# Fitting a minibinder to an arginine-bearing loop

An arginine sits in a surface loop of our target, right beside an aspartate, so an approaching binder meets positive and negative charge side by side. The target is a bacteriophage T5 Orf172 DNA-binding domain-containing protein from Flavobacteriales, and the sequence here may be just one domain of it.

Target sequence: MRINFTEQNHQEIANLLDSVVNESDATLTLEKNILYGIVPRFLYLLKAKDSSFYKIGITNDLEKRKRELQTGCPLELHYIFAVEADLSDYYGKEIIYLERFLHQNYKECKVLGEWYKLSNIDVCKVYLFLTSPIYARDLCPVGYINYELEGVLISCSI

Starting minibinder, 90 residues: MREIFERLRRITERDPALAERARRFWDLFERIVARFTEEQLDEVERYLREFLRVSPDHSTRRILRNLAKAAMFPKGALTEEEYRELRRLA

A model of the two together, with the target as the first chain:
């Protein structure tokens, strides 16, 4: 598995992140989380089995979140990957901003709620972004490699 | 041992607040990468050089976290338990 970034890709991503960080709605969400002691710990990409539909979300409990979502979904749900915030991020600020960036960046792929129709290339790009030494240097991948993710990365030649 | 690892070890072990934690991290990290192939070490080094190039600062914790992350990327190199322990020490 390899991670490659280019100067062109880097600047494009930086510009989009700056637009998300400057949104008053993202700042308000962070302030509410601080006030109520809500700290997201994980940013995840969840797949409905045998489909092109993915949920992009945040949670403080991956297993509980999957169980909640599974109740309303007739397809088996699998986490493709997740990243964990560093303990020094007391408020989940990085997680909140990166989730909002992804929702904004993929808004044209949105199906319903926070569900997206993503190609394998799109999944590879999300993975590269969330493992980036530039944009996600304080986020750590959770656990072992998901075999479904490995197959996607191979097919995208990264 | 690769020069980049030696350089980063010196930097992190000279941090007065985190030197002991850095020593424990590096003792484990070096045992792990001692079994890596040259190709796997190249992958680790490529990530670390990009991190150093683009990151605006290189605090001790940020360096250690990115070492643990870099070591996870070579296929089949790290067990889940080893990764968790590196993260715990970072």
């Amino acid at each position: 598995m390899r991670i490659n970034f280019t100067e062109q890709n880097h600047q494009e991503i930086a510009n989009l992140l700056d637009s998300v960080v400057n949104e008053s709605d993202a700042t308000l969400t962070l302030e509410k989380n601080i006030l109520y002691g809500i700290v997201p710990r994980f940013l995840y990409l969840l797949k409905a089995k045998d489909s092109s539909f993915y949920k992009i979300g945040i949670t403080n409990d991956l297993e509980k979140r999957k169980r909640e979502l599974q109740t309303g979904c007739p397809l088996e749900l699998h986490y493709i990957f997740a990243v964990e915030a560093d303990l020094s991020d007391y408020y989940g600020k990085e997680i909140i901003y990166l989730e909002r960036f992804l929702h904004q960046n993929y808004k044209e792929c949105k199906v319903l709620g926070e569900w997206y129709k993503l190609s394998n290339i799109d999944v590879c790009k999300v993975y590269l972004f969330l493992t980036s030494p530039i944009y996600a240097r304080d986020l750590c991948p959770v656990g072992y490699i998901n075999y479904e993710l490995e197959g996607v990365l191979i097919s995208c030649s990264i | 041992m690769r020069e980049i690892f030696e350089r980063l070890r010196r930097i992190t072990e000279r941090d007065p607040a985190l030197a002991e934690r850095a020593r424990r991290f590096w003792d484990l990290f070096e045992r792990i990468v001692a079994r890596f192939t040259e190709e796997q070490l190249d992958e680790v080094e490529r990530y670390l050089r990009e991190f150093l190039r683009v990151s605006p600062d290189h605090s001790t914790r940020r360096i250690l976290r990115n070492l643990a992350k870099a070591a996870m990327f070579p296929k089949g190199a790290l067990t889940e338990e080893e990764y968790r322990e590196l993260r715990r020490l970072a």

That arginine is Arg137, and the binder faces it and the surrounding surface mainly with helices 3, 4 and 5. Each round makes one mutation in the parent, meaning the best design so far, and compares the two. Every structure and outcome here is computed, and only experiments could confirm them.

## Round 1: F51K

Problem: Phe51, on binder helix 3, rests against the target's Pro133. What happens when F51K replaces the ring with a charged chain?

Solution: The mutation is computed to be strongly unfavorable, and no reliable binding pose emerges. Aromatic rings pair well with proline, and lysine is probably a poor substitute on this nonpolar patch. Phe51 stays.

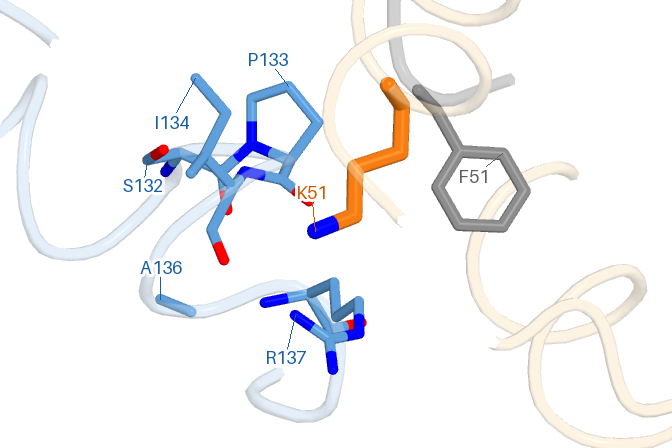
F51K laid onto the parent's pose near target Pro133, Ile134 and Arg137, with the old side chain gray, the new one orange and target residues blue. Each close-up shows one of several predicted models, with close polar atoms joined by dashes; only those that persist from model to model count as bonds in the text.

## Round 2: N66E

Problem: Asn66, on binder helix 4, hydrogen-bonds to the backbone of target Arg137. How does N66E, which brings a negative charge, compare?

Solution: It is computed to be unfavorable, and the binder's placement becomes uncertain. Glutamate might seem a natural partner for arginine, but the parent's bond is to the backbone. A longer side chain that cannot donate a hydrogen bond may suit that spot less well. The parent is unchanged.

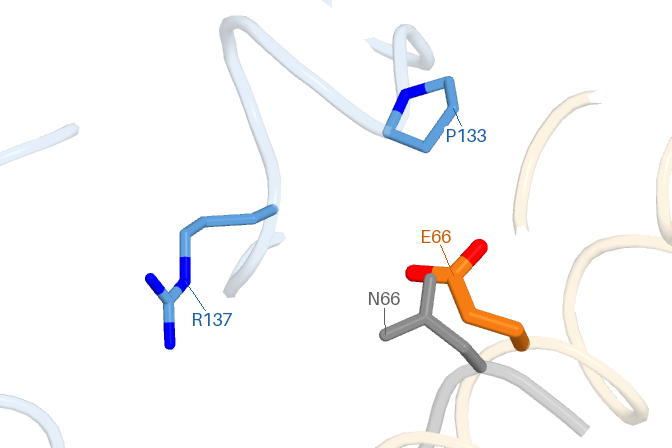
N66E beside target Pro133 and Arg137.

## Round 3: K75S

Problem: Lys75, in a binder loop, forms a salt bridge with target Glu150. What does shortening it with K75S do?

Solution: The change is computed to be about neutral. Ser75 hydrogen-bonds to Glu150, while binder Pro56 loses touch with target Arg137. One polar contact seems able to stand in for another here. With no clear gain, the parent keeps Lys75.

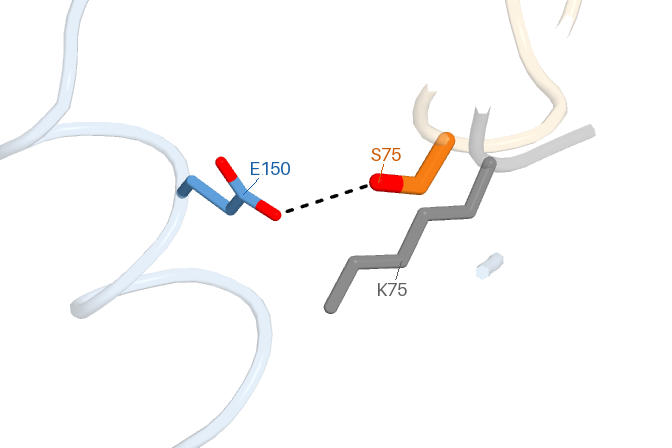
K75S next to target Glu150.

## Round 4: M72F

Problem: Met72, on binder helix 4, lies against target Pro141. How does the site respond to the aromatic ring of M72F?

Solution: This mutation is computed to be strongly favorable, and the variant becomes the parent. Phe72 touches both Pro141 and Gly143 of the target. Elsewhere, binder His58, Phe73 and Tyr83 gain contact with target Arg137, Pro141 and Gly143 respectively, while binder Phe51 leaves Pro133 and binder Pro56 leaves Arg137. A flat, rigid ring plausibly fits the proline and glycine surface better than flexible methionine does.

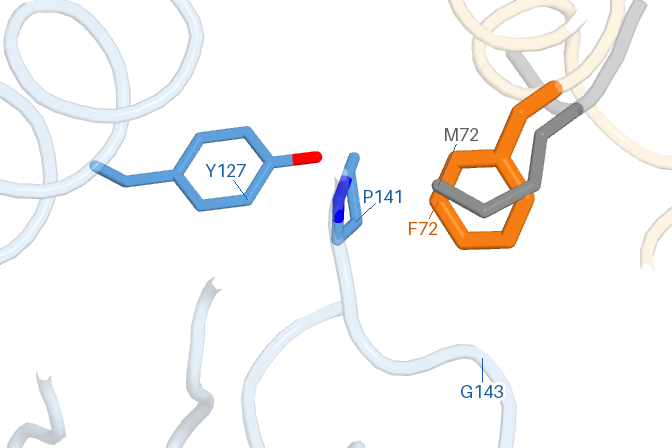
M72F with target Tyr127, Pro141 and Gly143.

## Round 5: K69G

Problem: In the new parent, Lys69 on helix 4 hydrogen-bonds to the target backbone at Thr131, Ala136 and Leu139, and leans on Thr131 and Pro141. What follows when K69G removes the side chain?

Solution: The removal is computed to be strongly unfavorable, leaving no dependable model of the complex. Lysine's amino group probably anchors the binder among backbone carbonyls, and glycine may also loosen the helix. Lys69 is retained.

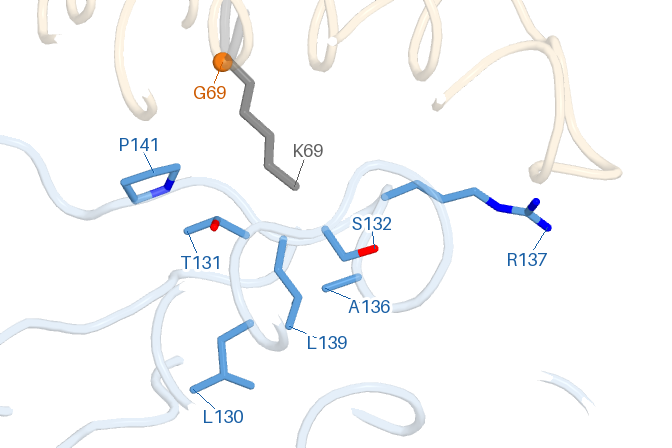
K69G laid onto the parent's pose, among target Thr131, Ala136, Leu139 and Pro141.

## Round 6: N66Y

Problem: Binder Asn66 still bonds to the backbone of target Arg137. What does N66Y, with its hydroxyl-bearing ring, do here?

Solution: Tyrosine is computed to be strongly unfavorable, and its contacts cannot be assigned with confidence. Its hydroxyl can donate a hydrogen bond, but sits much farther from the helix than asparagine's amide, so bulk and reach are the likely problems. The parent stands.

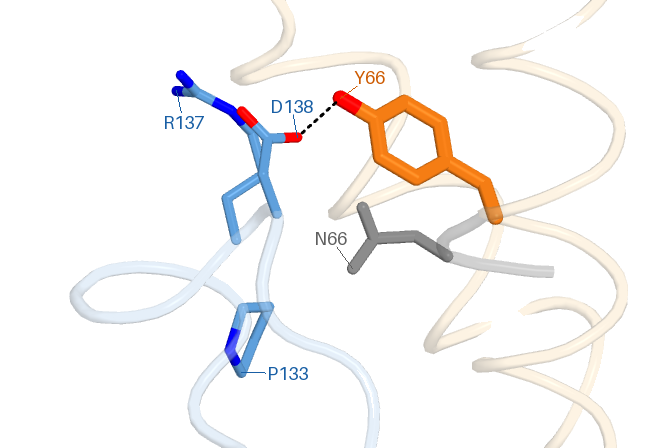
N66Y near target Pro133, Arg137 and Asp138.

## Round 7: N66R

Problem: N66R replaces the same backbone-bonding asparagine with a long, flexible, positive side chain. How does that fare?

Solution: This too is computed to be strongly unfavorable, with no trustworthy pose. Arginine may simply be too long for the space, and repulsion from the target's Arg137 could add to the cost. Asn66 remains.

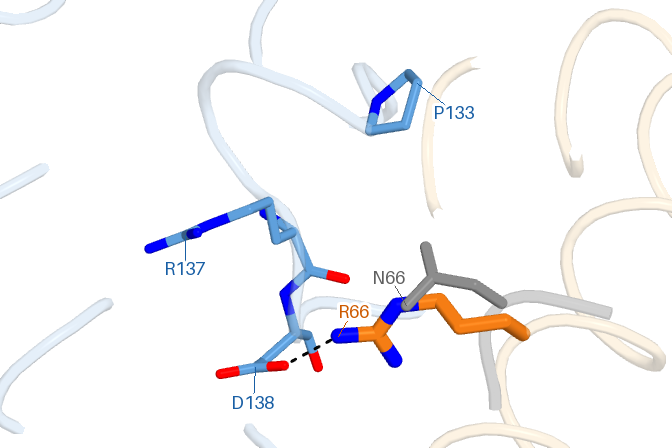
N66R with target Pro133, Arg137 and Asp138.

## Round 8: E50N

Problem: Glu50, on binder helix 3, touches target Pro133. What is the effect of E50N, which is shorter and uncharged?

Solution: The effect is computed to be strongly unfavorable, and the binder's position becomes uncertain. The proline contact alone does not explain so large a drop, though asparagine's weaker preference for helices may contribute. The parent keeps Glu50.

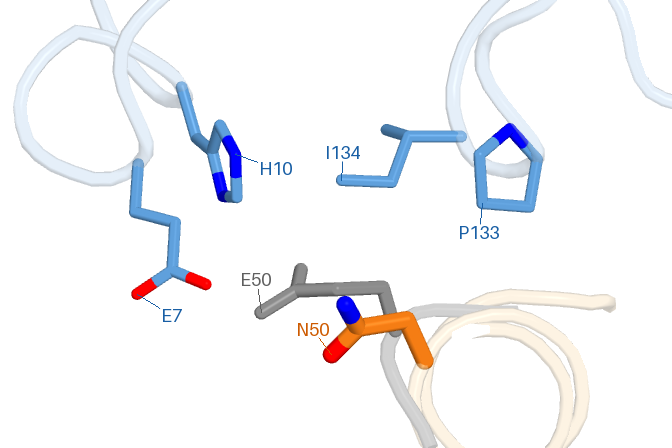
E50N near target Glu7, His10, Pro133 and Ile134.

## Round 9: F73L

Problem: Phe73, on binder helix 4, contacts target Thr131 and Pro141. How does the smaller hydrophobic side chain of F73L compare?

Solution: Leucine is computed to be favorable, so the parent now carries both M72F and F73L. Leu73 keeps the Thr131 contact and gives up Pro141, which does not by itself explain the gain. Perhaps leucine sits more comfortably in the helix beside the binder's bulky Phe72.

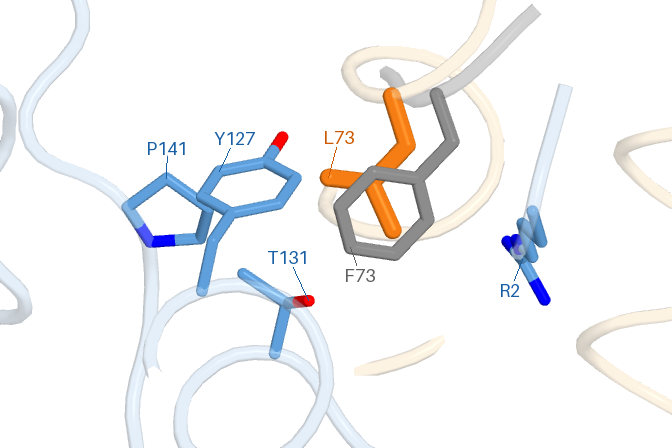
F73L with target Tyr127, Thr131 and Pro141.

## Round 10: R87Y

Problem: Arg87, on binder helix 5, forms a salt bridge with target Glu84 and lies along Cys140. What comes of trading charge for a ring with R87Y?

Solution: The trade is computed to be strongly unfavorable and is not carried forward. Tyr87 still touches Cys140, but the salt bridge is gone. Binder Asn66, which in this parent also nestles against target Arg137, loses that packing. The charge pair with Glu84 is probably what tyrosine fails to replace.

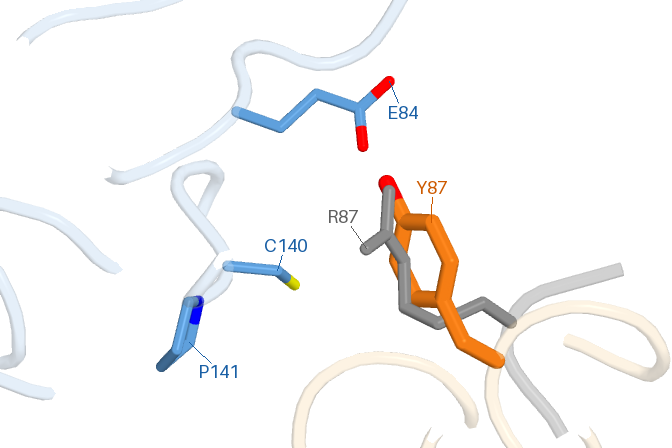
R87Y beside target Glu84, Cys140 and Pro141.

## Round 11: Y83V

Problem: Tyr83, also on binder helix 5, hydrogen-bonds to the backbone of target Pro141 and covers Pro141 and Gly143. What does the compact side chain of Y83V change?

Solution: Valine is computed to be strongly unfavorable, and no convincing bound arrangement is found. It has no hydroxyl and is probably too short to reach the surface that the ring covers. Tyr83 stays.

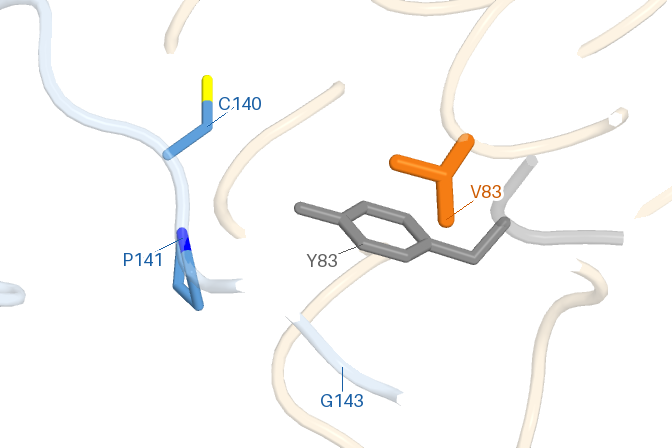
Y83V near target Cys140, Pro141 and Gly143.

## Round 12: R62Y

Problem: Arg62, on binder helix 4, forms a salt bridge with target Asp138 while pressing against the like-charged Arg137. R62Y removes both the attraction and the repulsion, so where does the balance fall?

Solution: On balance, the mutation is computed to be strongly unfavorable. Tyr62 touches Asp138 without pairing charges. Binder Arg65 also loses its own salt bridge to Asp138, and binder Asn66 its packing with Arg137. Satisfying the aspartate appears to be worth the nearby like charge, and the parent keeps Arg62.

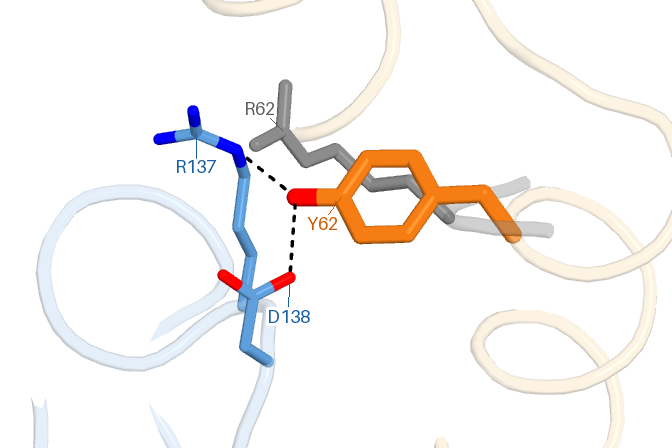
R62Y with target Arg137 and Asp138.

## Round 13: N66Q

Problem: Binder Asn66 both rests against target Arg137 and bonds to its backbone. What happens when N66Q keeps the amide but adds a methylene group?

Solution: The extension is computed to be unfavorable. Gln66 preserves the backbone hydrogen bond but loses the packing. This suggests that length matters even when the chemistry is conserved. Asn66 is kept.

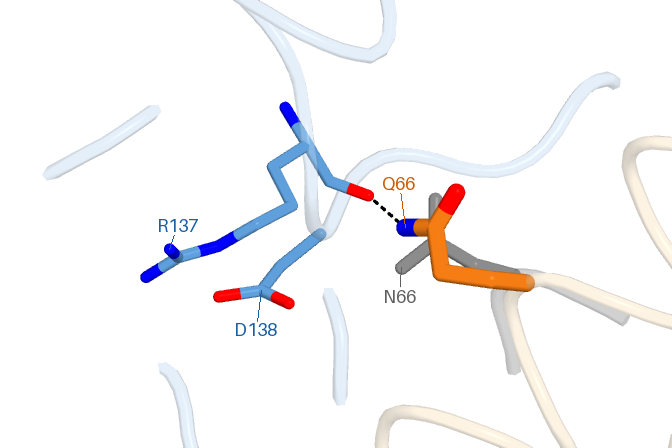
N66Q beside target Arg137 and Asp138.

## Round 14: F72M

Problem: Binder Phe72 lies over target Pro141 and Gly143. With Leu73 now next door, how does a return to methionine through F72M fare?

Solution: The reversal is computed to be strongly unfavorable, so Phe72 stays. Met72 touches both Pro141 and Gly143 this time, while binder Asn66 loses its packing with target Arg137. Merely reaching Gly143 therefore cannot explain phenylalanine's advantage, and the ring's shape and rigidity are likelier causes.

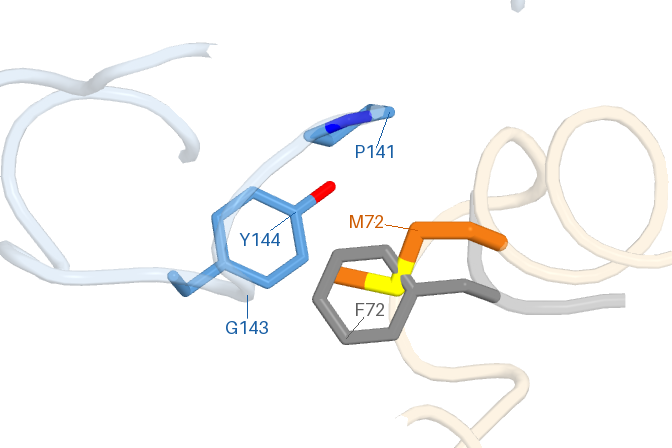
F72M with target Pro141, Gly143 and Tyr144.

## Round 15: N66F

Problem: N66F puts a nonpolar ring where binder Asn66 touches target Arg137 and bonds to its backbone. What does the site make of it?

Solution: Phenylalanine is computed to be strongly unfavorable, and the binder cannot be placed reliably. The ring offers no hydrogen-bond donor and, like tyrosine and arginine, is probably too large for this position. The parent is unchanged.

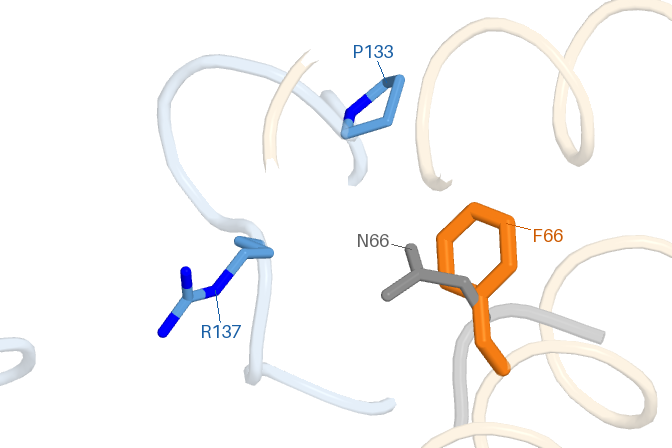
N66F near target Pro133 and Arg137.

## Round 16: R62W

Problem: Binder Arg62 pairs with target Asp138 and lies against Arg137. Tryptophan often stacks with arginine, so what does R62W do?

Solution: It is computed to be strongly unfavorable. Trp62 contacts Asp138 instead of stacking with Arg137. Binder Arg65 loses its salt bridge to Asp138, and binder Asn66 loses both its hydrogen bond and its packing with Arg137. As with tyrosine, an uncharged ring seems to unsettle the surrounding polar network. Arg62 remains.

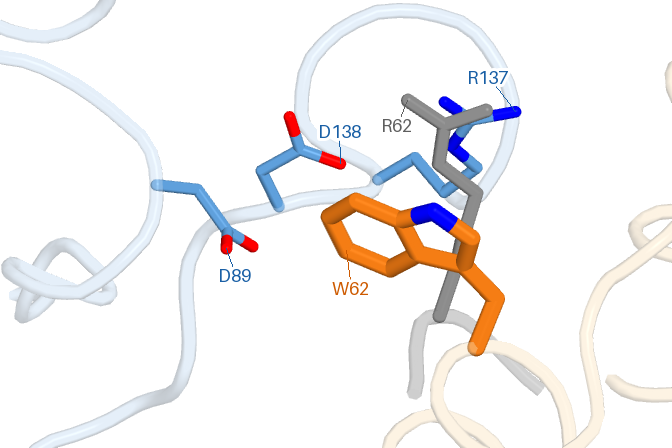
R62W with target Asp89, Arg137 and Asp138.

## The best design

The best design of the series carries M72F and F73L. Relative to the start it is computed to be strongly favorable, and its interface is predicted with confidence.

Final sequence: MREIFERLRRITERDPALAERARRFWDLFERIVARFTEEQLDEVERYLREFLRVSPDHSTRRILRNLAKAAFLPKGALTEEEYRELRRLA

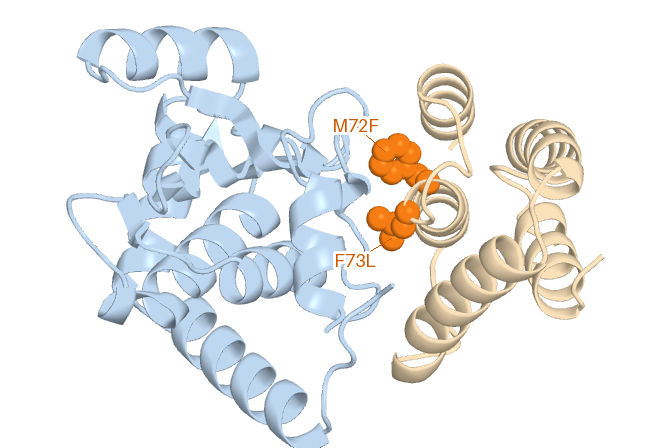
The whole final complex, with the target pale blue, the binder pale orange and the changed side chains, Phe72 and Leu73, as orange spheres.

## What this target wants from a binder

Around target Pro141 and Gly143, the predictions favor flat rings: phenylalanine at binder position 72 and tyrosine at 83, which also bonds to the backbone. At binder position 73, leucine against target Thr131 is preferred to phenylalanine.

Along the target's backbone, they favor well-placed hydrogen-bond donors. Binder Lys69 reaches Ala136 and Leu139, and the short Asn66 meets Arg137. Every replacement tried at 66 is larger and is predicted to be worse, with tyrosine, phenylalanine and arginine costing the most.

Opposite the target's Asp138 and Glu84, the predictions favor arginine at binder positions 62 and 87, with binder Arg65 bridging Asp86 and Asp138. On helix 3, they favor keeping Glu50 and Phe51, which in the final model touch target Pro133 and Arg137 respectively. Binder position 75 looks more tolerant, with serine doing about as well as lysine.

The changes expected to weaken binding, and so to avoid, are aromatic rings at 62 or 87, extra bulk at 66, methionine at 72, lysine at 51, asparagine at 50, and cutting back the side chains at 69 or 83.